# Tuning an antibody Fv against a GNAT family protein

Our target is a GNAT family protein from Paenisporosarcina.

Target sequence: MSEDSSRVDLIICLQENDQPIGDIAMLDIDHKNRNSAVRVSIFNREFWGKGYGTEAMSLLLEFGFEILNLHRIGLNVYSYNTRGKKSYEKLGFKQEGIVRDEIFYNGQYYDSILMGVLKDEFNQN

Starting Fv, with each chain numbered sequentially: VH: QVQLQQSGAEVKKPGESLKISCEASGYSFRFLAIGWVRQMPGKGLEWMGIIYFGSSVIRYSPPFQGQVTITADRSITTAYLEWSSLKASDTAMYYCARDKDPYDADYLGPWGQGTLVTVSS VL: DIQMTQSPDSLAVSLGERATINCESSQTIYDSQLGKNALAWYQQKPGQPPKLLISWASTRVSGVPDRFSGSGSGTSFTLTISSLQAEDVAVYYCQQFYSELLTFGQGTRLEIK

Folding the sequences together gives this model.
């Protein structure tokens, strides 16, 4: 494919020195049905728990809803990532389902939790 | 530098409504979260709930669910705490506090100066 | 809900002496993803709002004097004032932020002996 308009990939950088610390992506952008999925990853453990991924996600949600005019944005989070799930709930994501034993990690199987947020929920004040 | 400014003390009668405010000037609302904490006379601190300005998510501590309403106005970065019908047991100092790291760690600071609410007949 | 229990309810300590305040949680508040305990300590001086002293059980907030230190893990935590000063007269609160339902300890009143 010579062009992929269904995807946006961005690098998360520290404001003070532009150091790359992670990435965030909007995937499977469907302009007709106005939906997409998102993913965030912070590269190094030293940057975890400082809000960087959540800040990037908040900005990407604004971009998706306000600039791309999406109706829905979804993600999955593995059940061992309780911090990620809590952060997504604070961003307005709601759990929609569970894919049982989707990933094998650290000696055991974990679920994948499906979450989504709608434009009207994000803009609700 | 950034301060939380709360509305002034209130003296009310049981059954009256009340809305108190907490203004967080100098913040972008996107990452702002304001929590409310009650301190009854001579007692400790009780977390009441929080509002996340960027998402409009509101969470209540169970004893306060349905007892108060937390709202916000993004345009002036102000959170509100509201009672539809006050009780004498609502007499307390009410603090607002910024959730210091709202999406990752819920410890509180800075704090507003407090709003004393007195409910008596 | 995660219950936070402080001890003692009050204590009196001579100027320059060590003050020790304990806080116990009803369950672990250790965040295994970050390797840290989700506990904060606050100081509330008479007539003032609370002030954050320590985050993540042991991390001193900028501007808090070196005599304040936090320690502990799992369910048992301690705030230590290594050399008590007059301005340290206050009520001290621990708070867990492991759960989305934040809870405070009942408070420990510290006075000069």
């Amino acid at each position: 494919m010579s062009e992929d308009s269904s995807r946006v990939d961005l690098i998360i950088c520290l404001q003070e020195n532009d150091q790359p610390i992670g990435d965030i992506a909007m995937l499977d952008i469907d302009h007709k049905n106005r939906n997409s999925a998102v993913r965030v990853s912070i590269f190094n453990r030293e940057f975890w728990g400082k809000g960087y991924g959540t800040e990037a996600m908040s900005l990407l949600l604004e971009f998706g809803f306000e600039i791309l005019n999406l109706h829905r944005i979804g993600l999955n989070v593995y059940s061992y990532n309780t911090r990620g799930k809590k952060s997504y709930e604070k961003l307005g994501f709601k759990q929609e389902g569970i894919v049982r034993d989707e990933i094998f990690y650290n000696g055991q199987y974990y679920d994948s939790i499906l979450m989504g947020v709608l434009k009207d929920e994000f803009n609700q004040n | 530098q950034v301060q939380l400014q709360q509305s002034g003390a209130e003296v009310k009668k049981p059954g009256e409504s009340l809305k108190i405010s907490c203004e967080a000037s100098g913040y972008s609302f996107r990452f702002l979260a304001i929590g409310w904490v009650r301190q009854m006379p001579g007692k400790g601190l009780e977390w009441m709930g929080i509002i996340y300005f960027g998402s409009s998510v509101i969470r209540y501590s169970p004893p306060f669910q349905g007892q108060v309403t937390i709202t916000a106005d993004r345009s002036i970065t102000t959170a509100y705490l509201e009672w539809s019908s006050l009780k004498a047991s609502d007499t307390a100092m009410y603090y607002c506090a910024r959730d210091k790291d709202p999406y990752d760690a819920d410890y509180l600071g800075p704090w507003g100066q407090g709003t004393l609410v007195t409910v008596s007949s | 809900d995660i219950q936070m229990t402080q001890s003692p309810d009050s204590l009196a300590v001579s100027l320059g002496e060590r003050a020790t305040i304990n806080c116990e949680s009803s369950q672990t508040i250790y965040d295994s993803q970050l390797g840290k305990n989700a506990l904060a300590w606050y100081q509330q001086k008479p007539g003032q709002p609370p002030k954050l002293l320590i985050s993540w059980a042991s991390t001193r907030v900028s501007g808090v004097p070196d005599r304040f230190s936090g320690s502990g893990s799992g369910t048992s935590f301690t705030l230590t004032i290594s050399s008590l000063q007059a301005e340290d007269v206050a009520v001290y609160y621990c708070q867990q932020f492991y759960s989305e339902l934040l809870t405070f300890g009942q408070g420990t009143r510290l006075e000069i002996k």

Every structure and binding effect you meet here is computed, and none is measured.

## Trial 1

We begin with VH Gly54Ala + VH Pro102Gln + VH Gly109Pro + VL Leu34Ile; residues without a VH or VL label will be the target's. VH Gly54 grazes Phe122, the VH Pro102 backbone hydrogen-bonds to Lys90, and VH Gly109 has no steady partner. VL Leu34 rests against Trp48, Gly49 and Arg83.

Predicted binding is far weaker. No reliable pose emerges to show us why, and the starting Fv remains our working design.

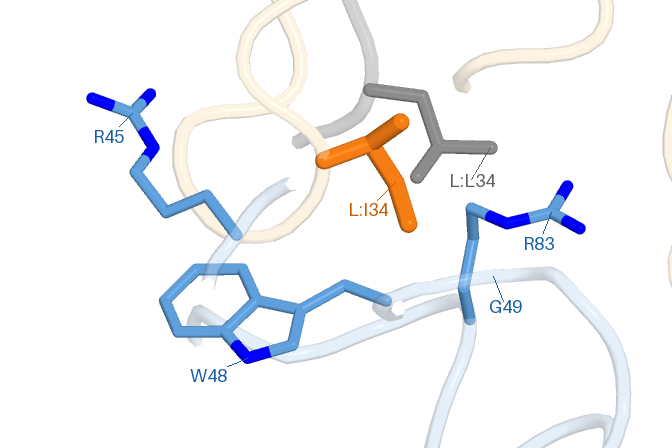
VL Leu34Ile near Trp48, Gly49 and Arg83, with the old side chain gray, the new one orange and target residues blue. Only one of the repeated predictions is pictured each time, with dashes for its possible hydrogen bonds; the discussion ignores those that don't recur across predictions.

## Trial 2

Next comes VH Ser56Gly + VH Tyr103Thr + VH Asp106Glu. The serine hydrogen-bonds to the Gln124 backbone, the tyrosine lies against Thr54, Lys90 and Leu91, and the aspartate pairs with Lys90.

The variant is inferior by the score, and we set it aside. Its placement is too uncertain to explain the loss.

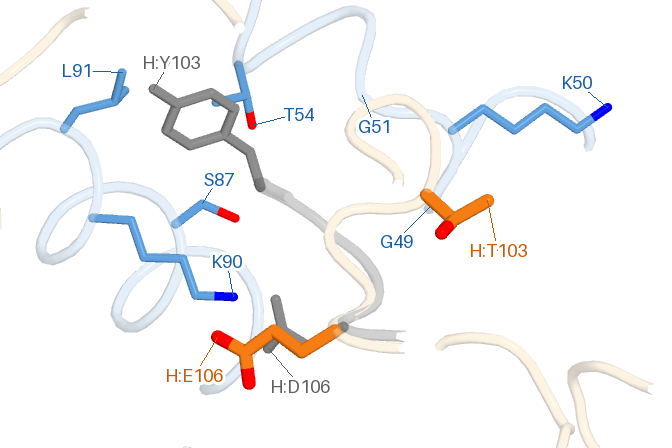
VH Tyr103Thr + VH Asp106Glu near Thr54, Lys90 and Leu91, overlaid on the earlier pose.

## Trial 3

Consider VH Tyr52His + VH Tyr103Asp + VH Asp104Ser + VL Leu34Met. Both tyrosines touch Lys90, while the aspartate forms a salt bridge with Arg83, which the leucine also contacts.

The modelled interaction gets much weaker, so we keep none of these. There is no trustworthy pose, though removing an acid that faces an arginine is one plausible cost.

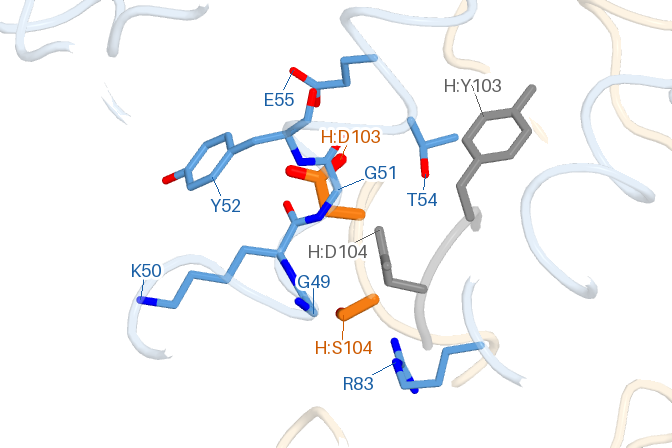
VH Tyr103Asp + VH Asp104Ser near Gly51, Thr54 and Arg83, overlaid on the earlier pose.

## Trial 4

Now take VH Gly54Ile + VH Val57Gln + VL Gln33His. The two VH residues only skim the target, but VL Gln33 hydrogen-bonds to Arg45, Asn81, Thr82 and Arg83.

This set is far inferior by the score and is dropped, again without a dependable pose. A rigid histidine ring may struggle to reproduce glutamine's network.

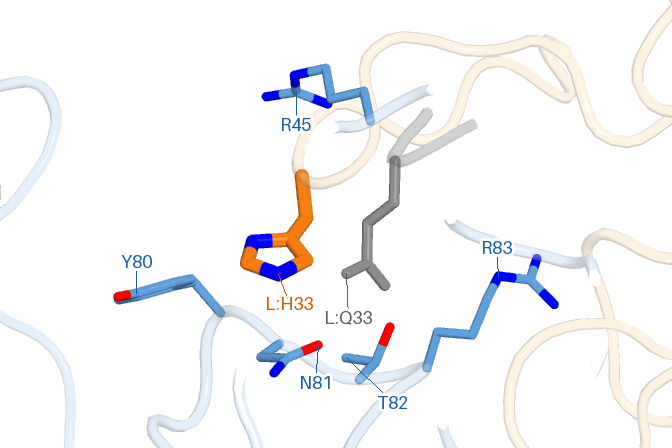
VL Gln33His beside Arg45, Asn81, Thr82 and Arg83.

## Trial 5

We try VH Gly54Ala + VH Ser56Gly + VH Asp104Glu + VL Tyr98Gln. Going in, the glycine grazes Phe122, the serine bonds to Gln124, the aspartate pairs with Arg83, and the tyrosine's backbone bonds to Lys86.

Predicted binding is stronger, giving us a new working design. VH Glu104 keeps the salt bridge and lies along Gly49, Lys50 and Gly51, while VL Gln98 retains the backbone bond. VH Ser55 and VH Arg74 gain hydrogen bonds to Asn123. Perhaps the longer acid and a more flexible CDR-H2 both help, but we cannot separate them.

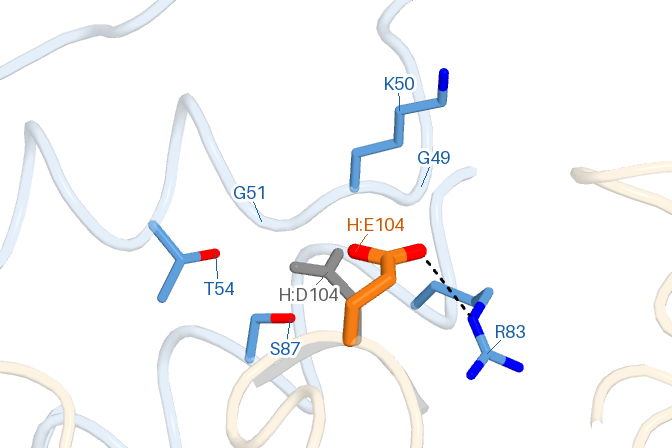
VH Asp104Glu beside Gly49, Lys50, Gly51 and Arg83.

## Trial 6

In VH Phe31Lys + VL Glu100Leu, look at the charges. The phenylalanine sits against Glu55 and Leu59, and the VL glutamate is near the similarly charged Glu89.

The modelled interaction gets stronger, and both mutations carry forward. VH Lys31 forms a salt bridge with Glu55, and VL Leu100 nestles against Lys86, Glu89 and Lys90. Adding an attraction and removing a repulsion could each contribute.

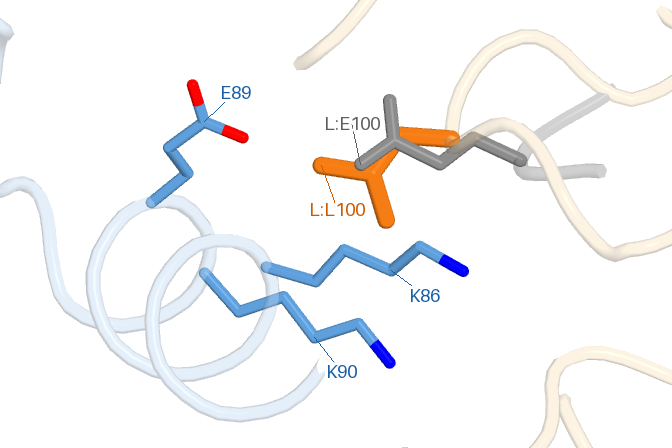
VL Glu100Leu among Lys86, Glu89 and Lys90.

## Trial 7

Here is VH Asp101Glu + VH Tyr103Thr + VH Asp106Glu + VL Phe97Tyr. VH Asp101 has no stable contact, and VL Phe97 brushes Lys86. VH Tyr103 now covers Gly51, Thr54 and Glu55, while VH Asp106 pairs with Lys90.

Superior by the score, this becomes the working design. VH Thr103 gives up the tyrosine's packing, but VH Glu106 bridges both Arg83 and Lys90, plausibly through its extra reach. New salt bridges also join VH Arg74 to Glu62 and VH Asp99 to Lys90. Two of these mutations appeared in trial 2, so context evidently matters.

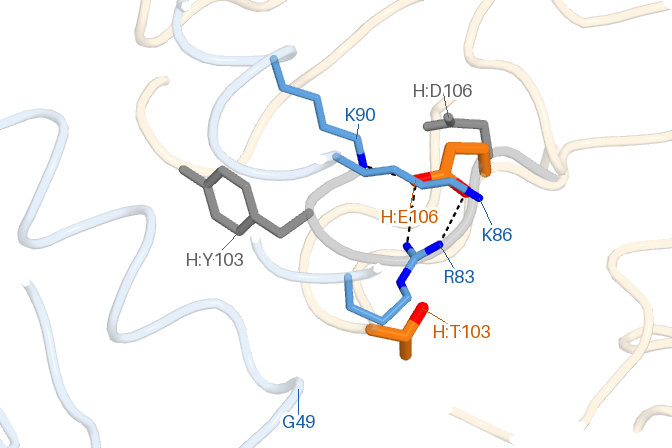
VH Tyr103Thr + VH Asp106Glu near Gly49, Arg83 and Lys90, with the old binder overlaid on the new pose.

## Trial 8

We turn to VH Ser55Trp + VH Val57Asn. The serine bonds to the Lys90 and Asn123 backbones and touches Leu91 and Phe122; the valine skims Glu89 through Gly92.

Predicted binding is weaker, and we discard the pair. Both newcomers lean on Lys90, but the position 55 bond to Asn123 disappears, as does the VH Arg74 bridge to Glu62. Tryptophan's bulk may shift the loop.

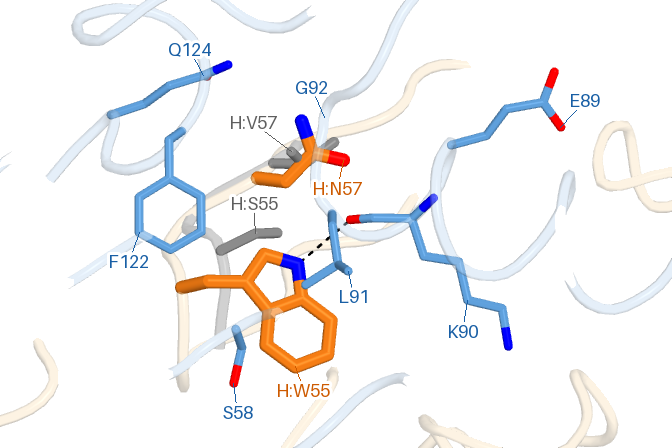
VH Ser55Trp + VH Val57Asn near Lys90, Leu91 and Phe122.

## Trial 9

The next set is VH Phe53Tyr + VH Ser55Lys + VH Pro102Ala + VL Leu34Lys. The phenylalanine grazes Asn125, and the proline skims Gly49 through Gly51. The serine bonds to Lys90 and Asn123, and the leucine touches Arg83.

The modelled interaction gets far weaker, leaving the working design unchanged. Without a credible pose, we can only suspect repulsion between the new lysines and the target's Lys90 and Arg83.

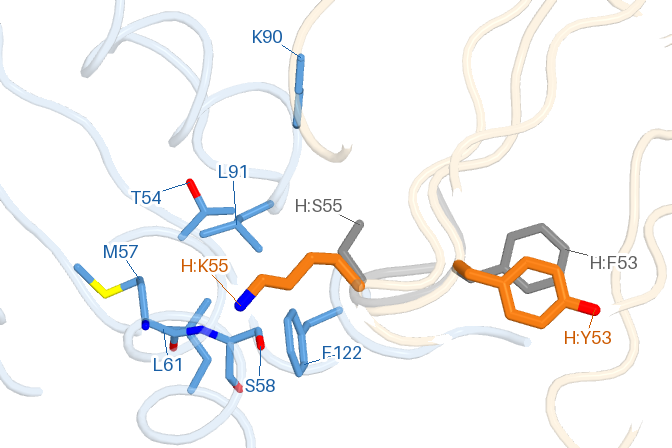
VH Ser55Lys + VH Phe53Tyr near Ser58, Lys90 and Phe122, overlaid on the earlier pose.

## Trial 10

Take VH Gly56Tyr + VH Arg59Ile + VH Glu106Asp + VL Leu100Ile. The glycine skims Asn123 through Asn125, and the arginine bonds to the Glu89 backbone. The glutamate bridges Arg83 and Lys90, and the leucine touches Glu89 and Lys90.

By the score this is greatly inferior, so we pass. VH Tyr56 meets Gln124 and VL Ile100 still packs, but VH Ile59 loses contact, and VH Asp106 trades Arg83 for Lys86. Those altered polar links may outweigh the added packing.

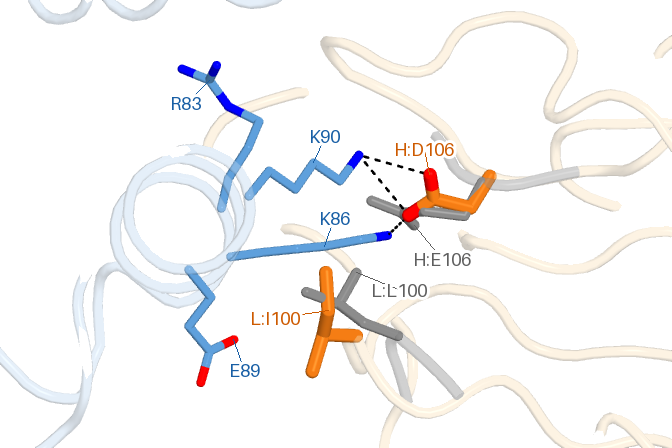
VL Leu100Ile + VH Glu106Asp near Arg83, Lys86, Glu89 and Lys90.

## Trial 11

VH Thr103Gln + VH Ala105Tyr enlarges two CDR-H3 residues that lightly touch Gly49 and Arg83, respectively.

Predicted binding comes out weaker, and neither is kept. Each now presses more closely against its partner, so the contacts do not explain the result.

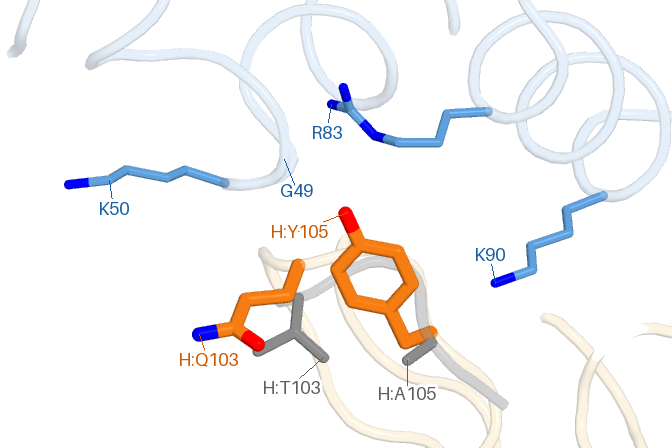
VH Thr103Gln + VH Ala105Tyr near Gly49 and Arg83.

## Trial 12

Now consider VH Gly56Ser + VH Glu104Arg. The glycine sits by the target's C-terminus, and the glutamate's backbone bonds to Arg83.

The variant is far inferior by the score, and we leave it behind. No convincing pose forms; a positive charge facing Arg83 is a likely liability.

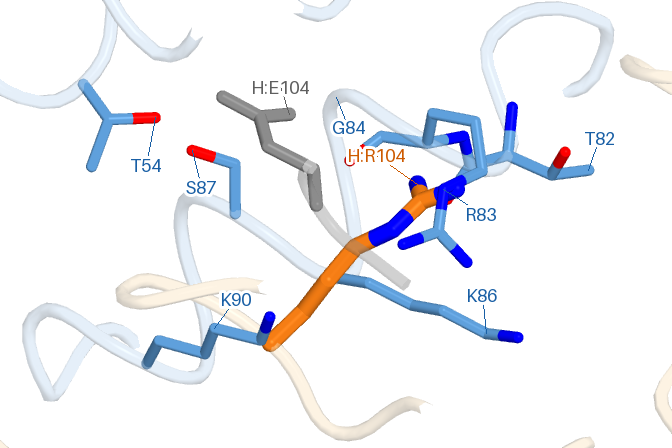
VH Glu104Arg near Arg83, Lys86 and Lys90, overlaid on the earlier pose.

## Trial 13

We come to VH Val57Thr + VH Pro102Asp + VL Tyr30Leu. The valine brushes Gly92 and its neighbors, the proline skims Gly49 through Gly51, and the tyrosine has no steady contact.

The modelled interaction gets stronger, and we adopt all three. VH Thr57 keeps valine's shape while adding a hydroxyl, which bonds to the Gly92 backbone. VH Asp102 settles against Gly49 and Lys50, and VL Leu30 stays uninvolved. The new VH contacts probably help, though neither is tested alone.

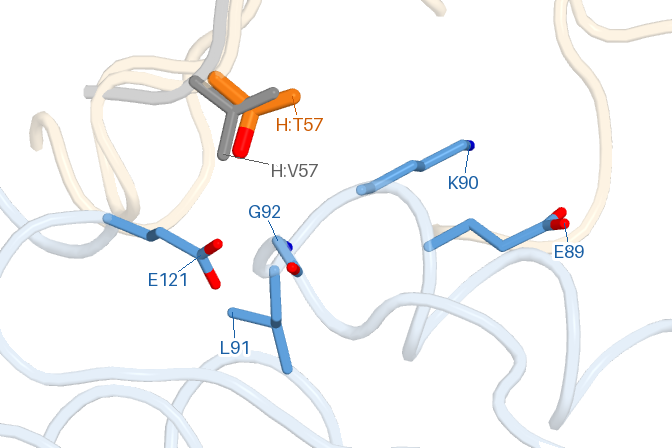
VH Val57Thr beside Lys90, Leu91 and Gly92.

## Trial 14

Next is VH Thr57Phe + VH Glu104Asp + VH Gly109Pro + VL Gln98Tyr. The threonine bonds to Gly92, and the glutamate touches Gly49 and Arg83. The glycine has no steady partner, while the glutamine's backbone bonds to Lys86.

Predicted binding is much weaker, so the working design stands. VH Phe57 touches Lys90 and Gly92 but lacks the hydroxyl bond. VH Asp104 pairs with Arg83 yet leaves Gly49, and VL Tyr98 keeps its bond. The lost hydrogen bond may matter, or VH Pro109 may constrain CDR-H3.

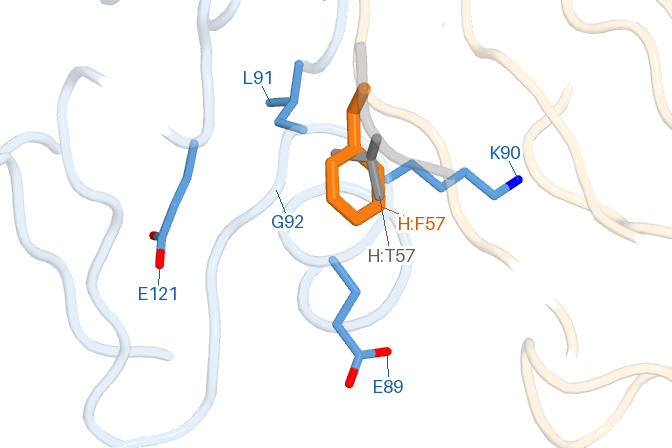
VH Thr57Phe beside Lys90, Leu91 and Gly92.

## Trial 15

Look at VH Glu104Asp + VL Leu34Phe + VL Leu100Phe. The glutamate contacts Gly49 and Arg83, VL Leu34 touches Arg83, and VL Leu100 rests on Lys86 and Glu89.

This proves markedly inferior by the score and is dropped. VH Asp104 keeps the same partners and VL Phe34 adds Gly49, but VL Phe100 only grazes the helix, and VH Asp102 loses Lys50. Flat rings may fit here less well than leucines.

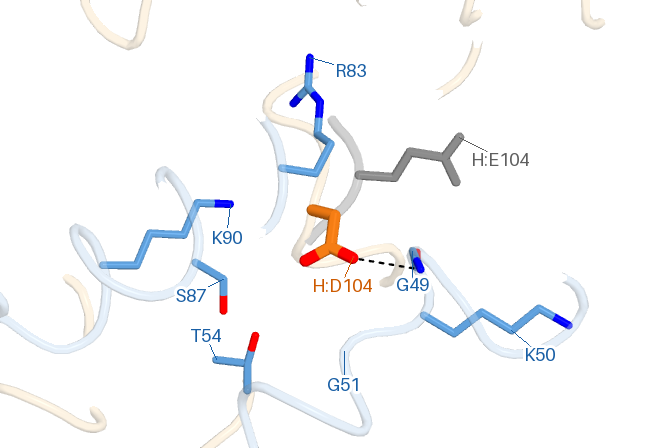
VH Glu104Asp near Gly49 and Arg83.

## Trial 16

VH Ser55Pro + VL Gln33Gly changes two hydrogen-bonding residues. The serine engages Lys90 and Asn123, and the glutamine engages Asn81, Thr82 and Arg83.

The modelled interaction gets far weaker, and we keep neither. VH Pro55 holds Asn123 but loses the Lys90 bond, while VL Gly33 scarcely reaches the target. Removing these polar side chains is the likely cost.

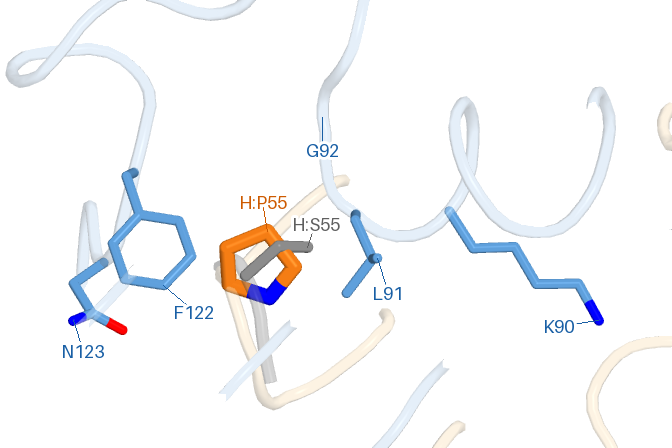
VH Ser55Pro near Lys90, Leu91, Phe122 and Asn123.

## Trial 17

We try VH Ile51Arg + VH Gly56Ala + VL Asp31Thr + VL Leu34Ile. Both VH residues graze Asn125. The aspartate bonds to Thr82 and pairs with Arg83, which the leucine also touches.

Predicted binding is weaker, so these are set aside. VH Arg51 just brushes Gln124, and VH Ala56 gains packing and a backbone bond with Phe122. However, both VL positions lose steady contact, and VH Arg74 releases Glu62 and Asn123. Those losses probably outweigh the gain.

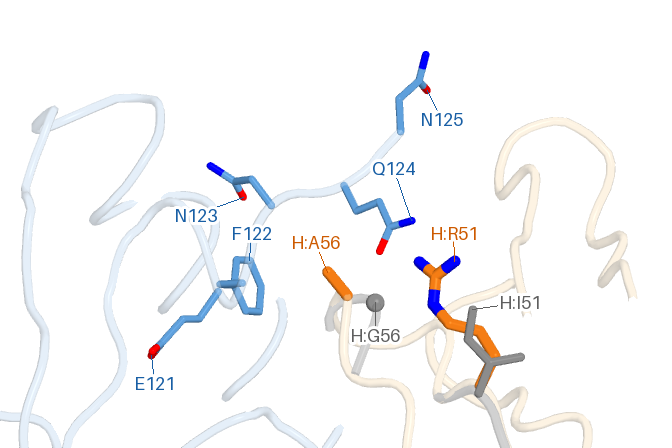
VH Gly56Ala + VH Ile51Arg near Phe122, Asn123 and Gln124.

## What this target wants

The best design comes from trial 13 and includes the mutations from trials 5, 6 and 7. Its predicted binding is far stronger than the starting Fv's, with moderate confidence in the interface.

Final Fv: VH: QVQLQQSGAEVKKPGESLKISCEASGYSFRKLAIGWVRQMPGKGLEWMGIIYFASGTIRYSPPFQGQVTITADRSITTAYLEWSSLKASDTAMYYCARDKEDTEAEYLGPWGQGTLVTVSS VL: DIQMTQSPDSLAVSLGERATINCESSQTILDSQLGKNALAWYQQKPGQPPKLLISWASTRVSGVPDRFSGSGSGTSFTLTISSLQAEDVAVYYCQQYQSLLLTFGQGTRLEIK

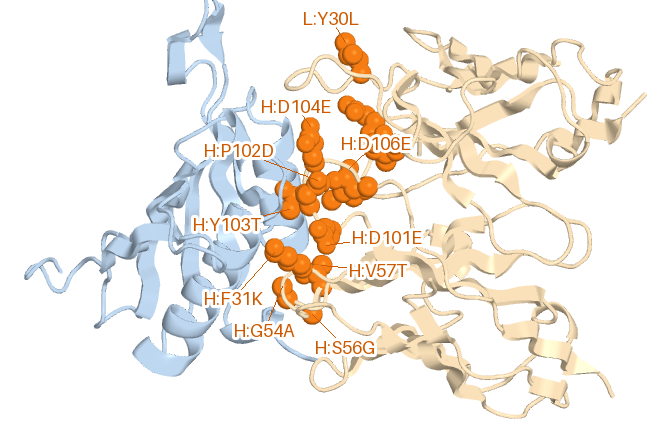
The whole final complex, target pale blue and binder pale orange, with side chains that differ from the start as orange spheres.

Mutations always came in groups, so preferences at single positions are inferences. The predictions favor matching two charged patches. Acidic VH Glu106 and VL Asp31 serve the basic face formed by Arg83, Lys86 and Lys90, with VH Asp102 and VH Glu104 nearby. Basic VH Arg30, VH Lys31 and VH Arg74 serve Glu55 and Glu62.

Around those patches, the predictions favor small hydroxyl side chains at VH 55 and 57 to meet exposed backbone, and glycine between them. They also favor glutamine at VL 33 for its hydrogen bonds and leucine at VL 34 and 100 for packing. They suggest avoiding positive charge near Arg83, an acid facing Glu89, and bulky rings at VH 55 through 57.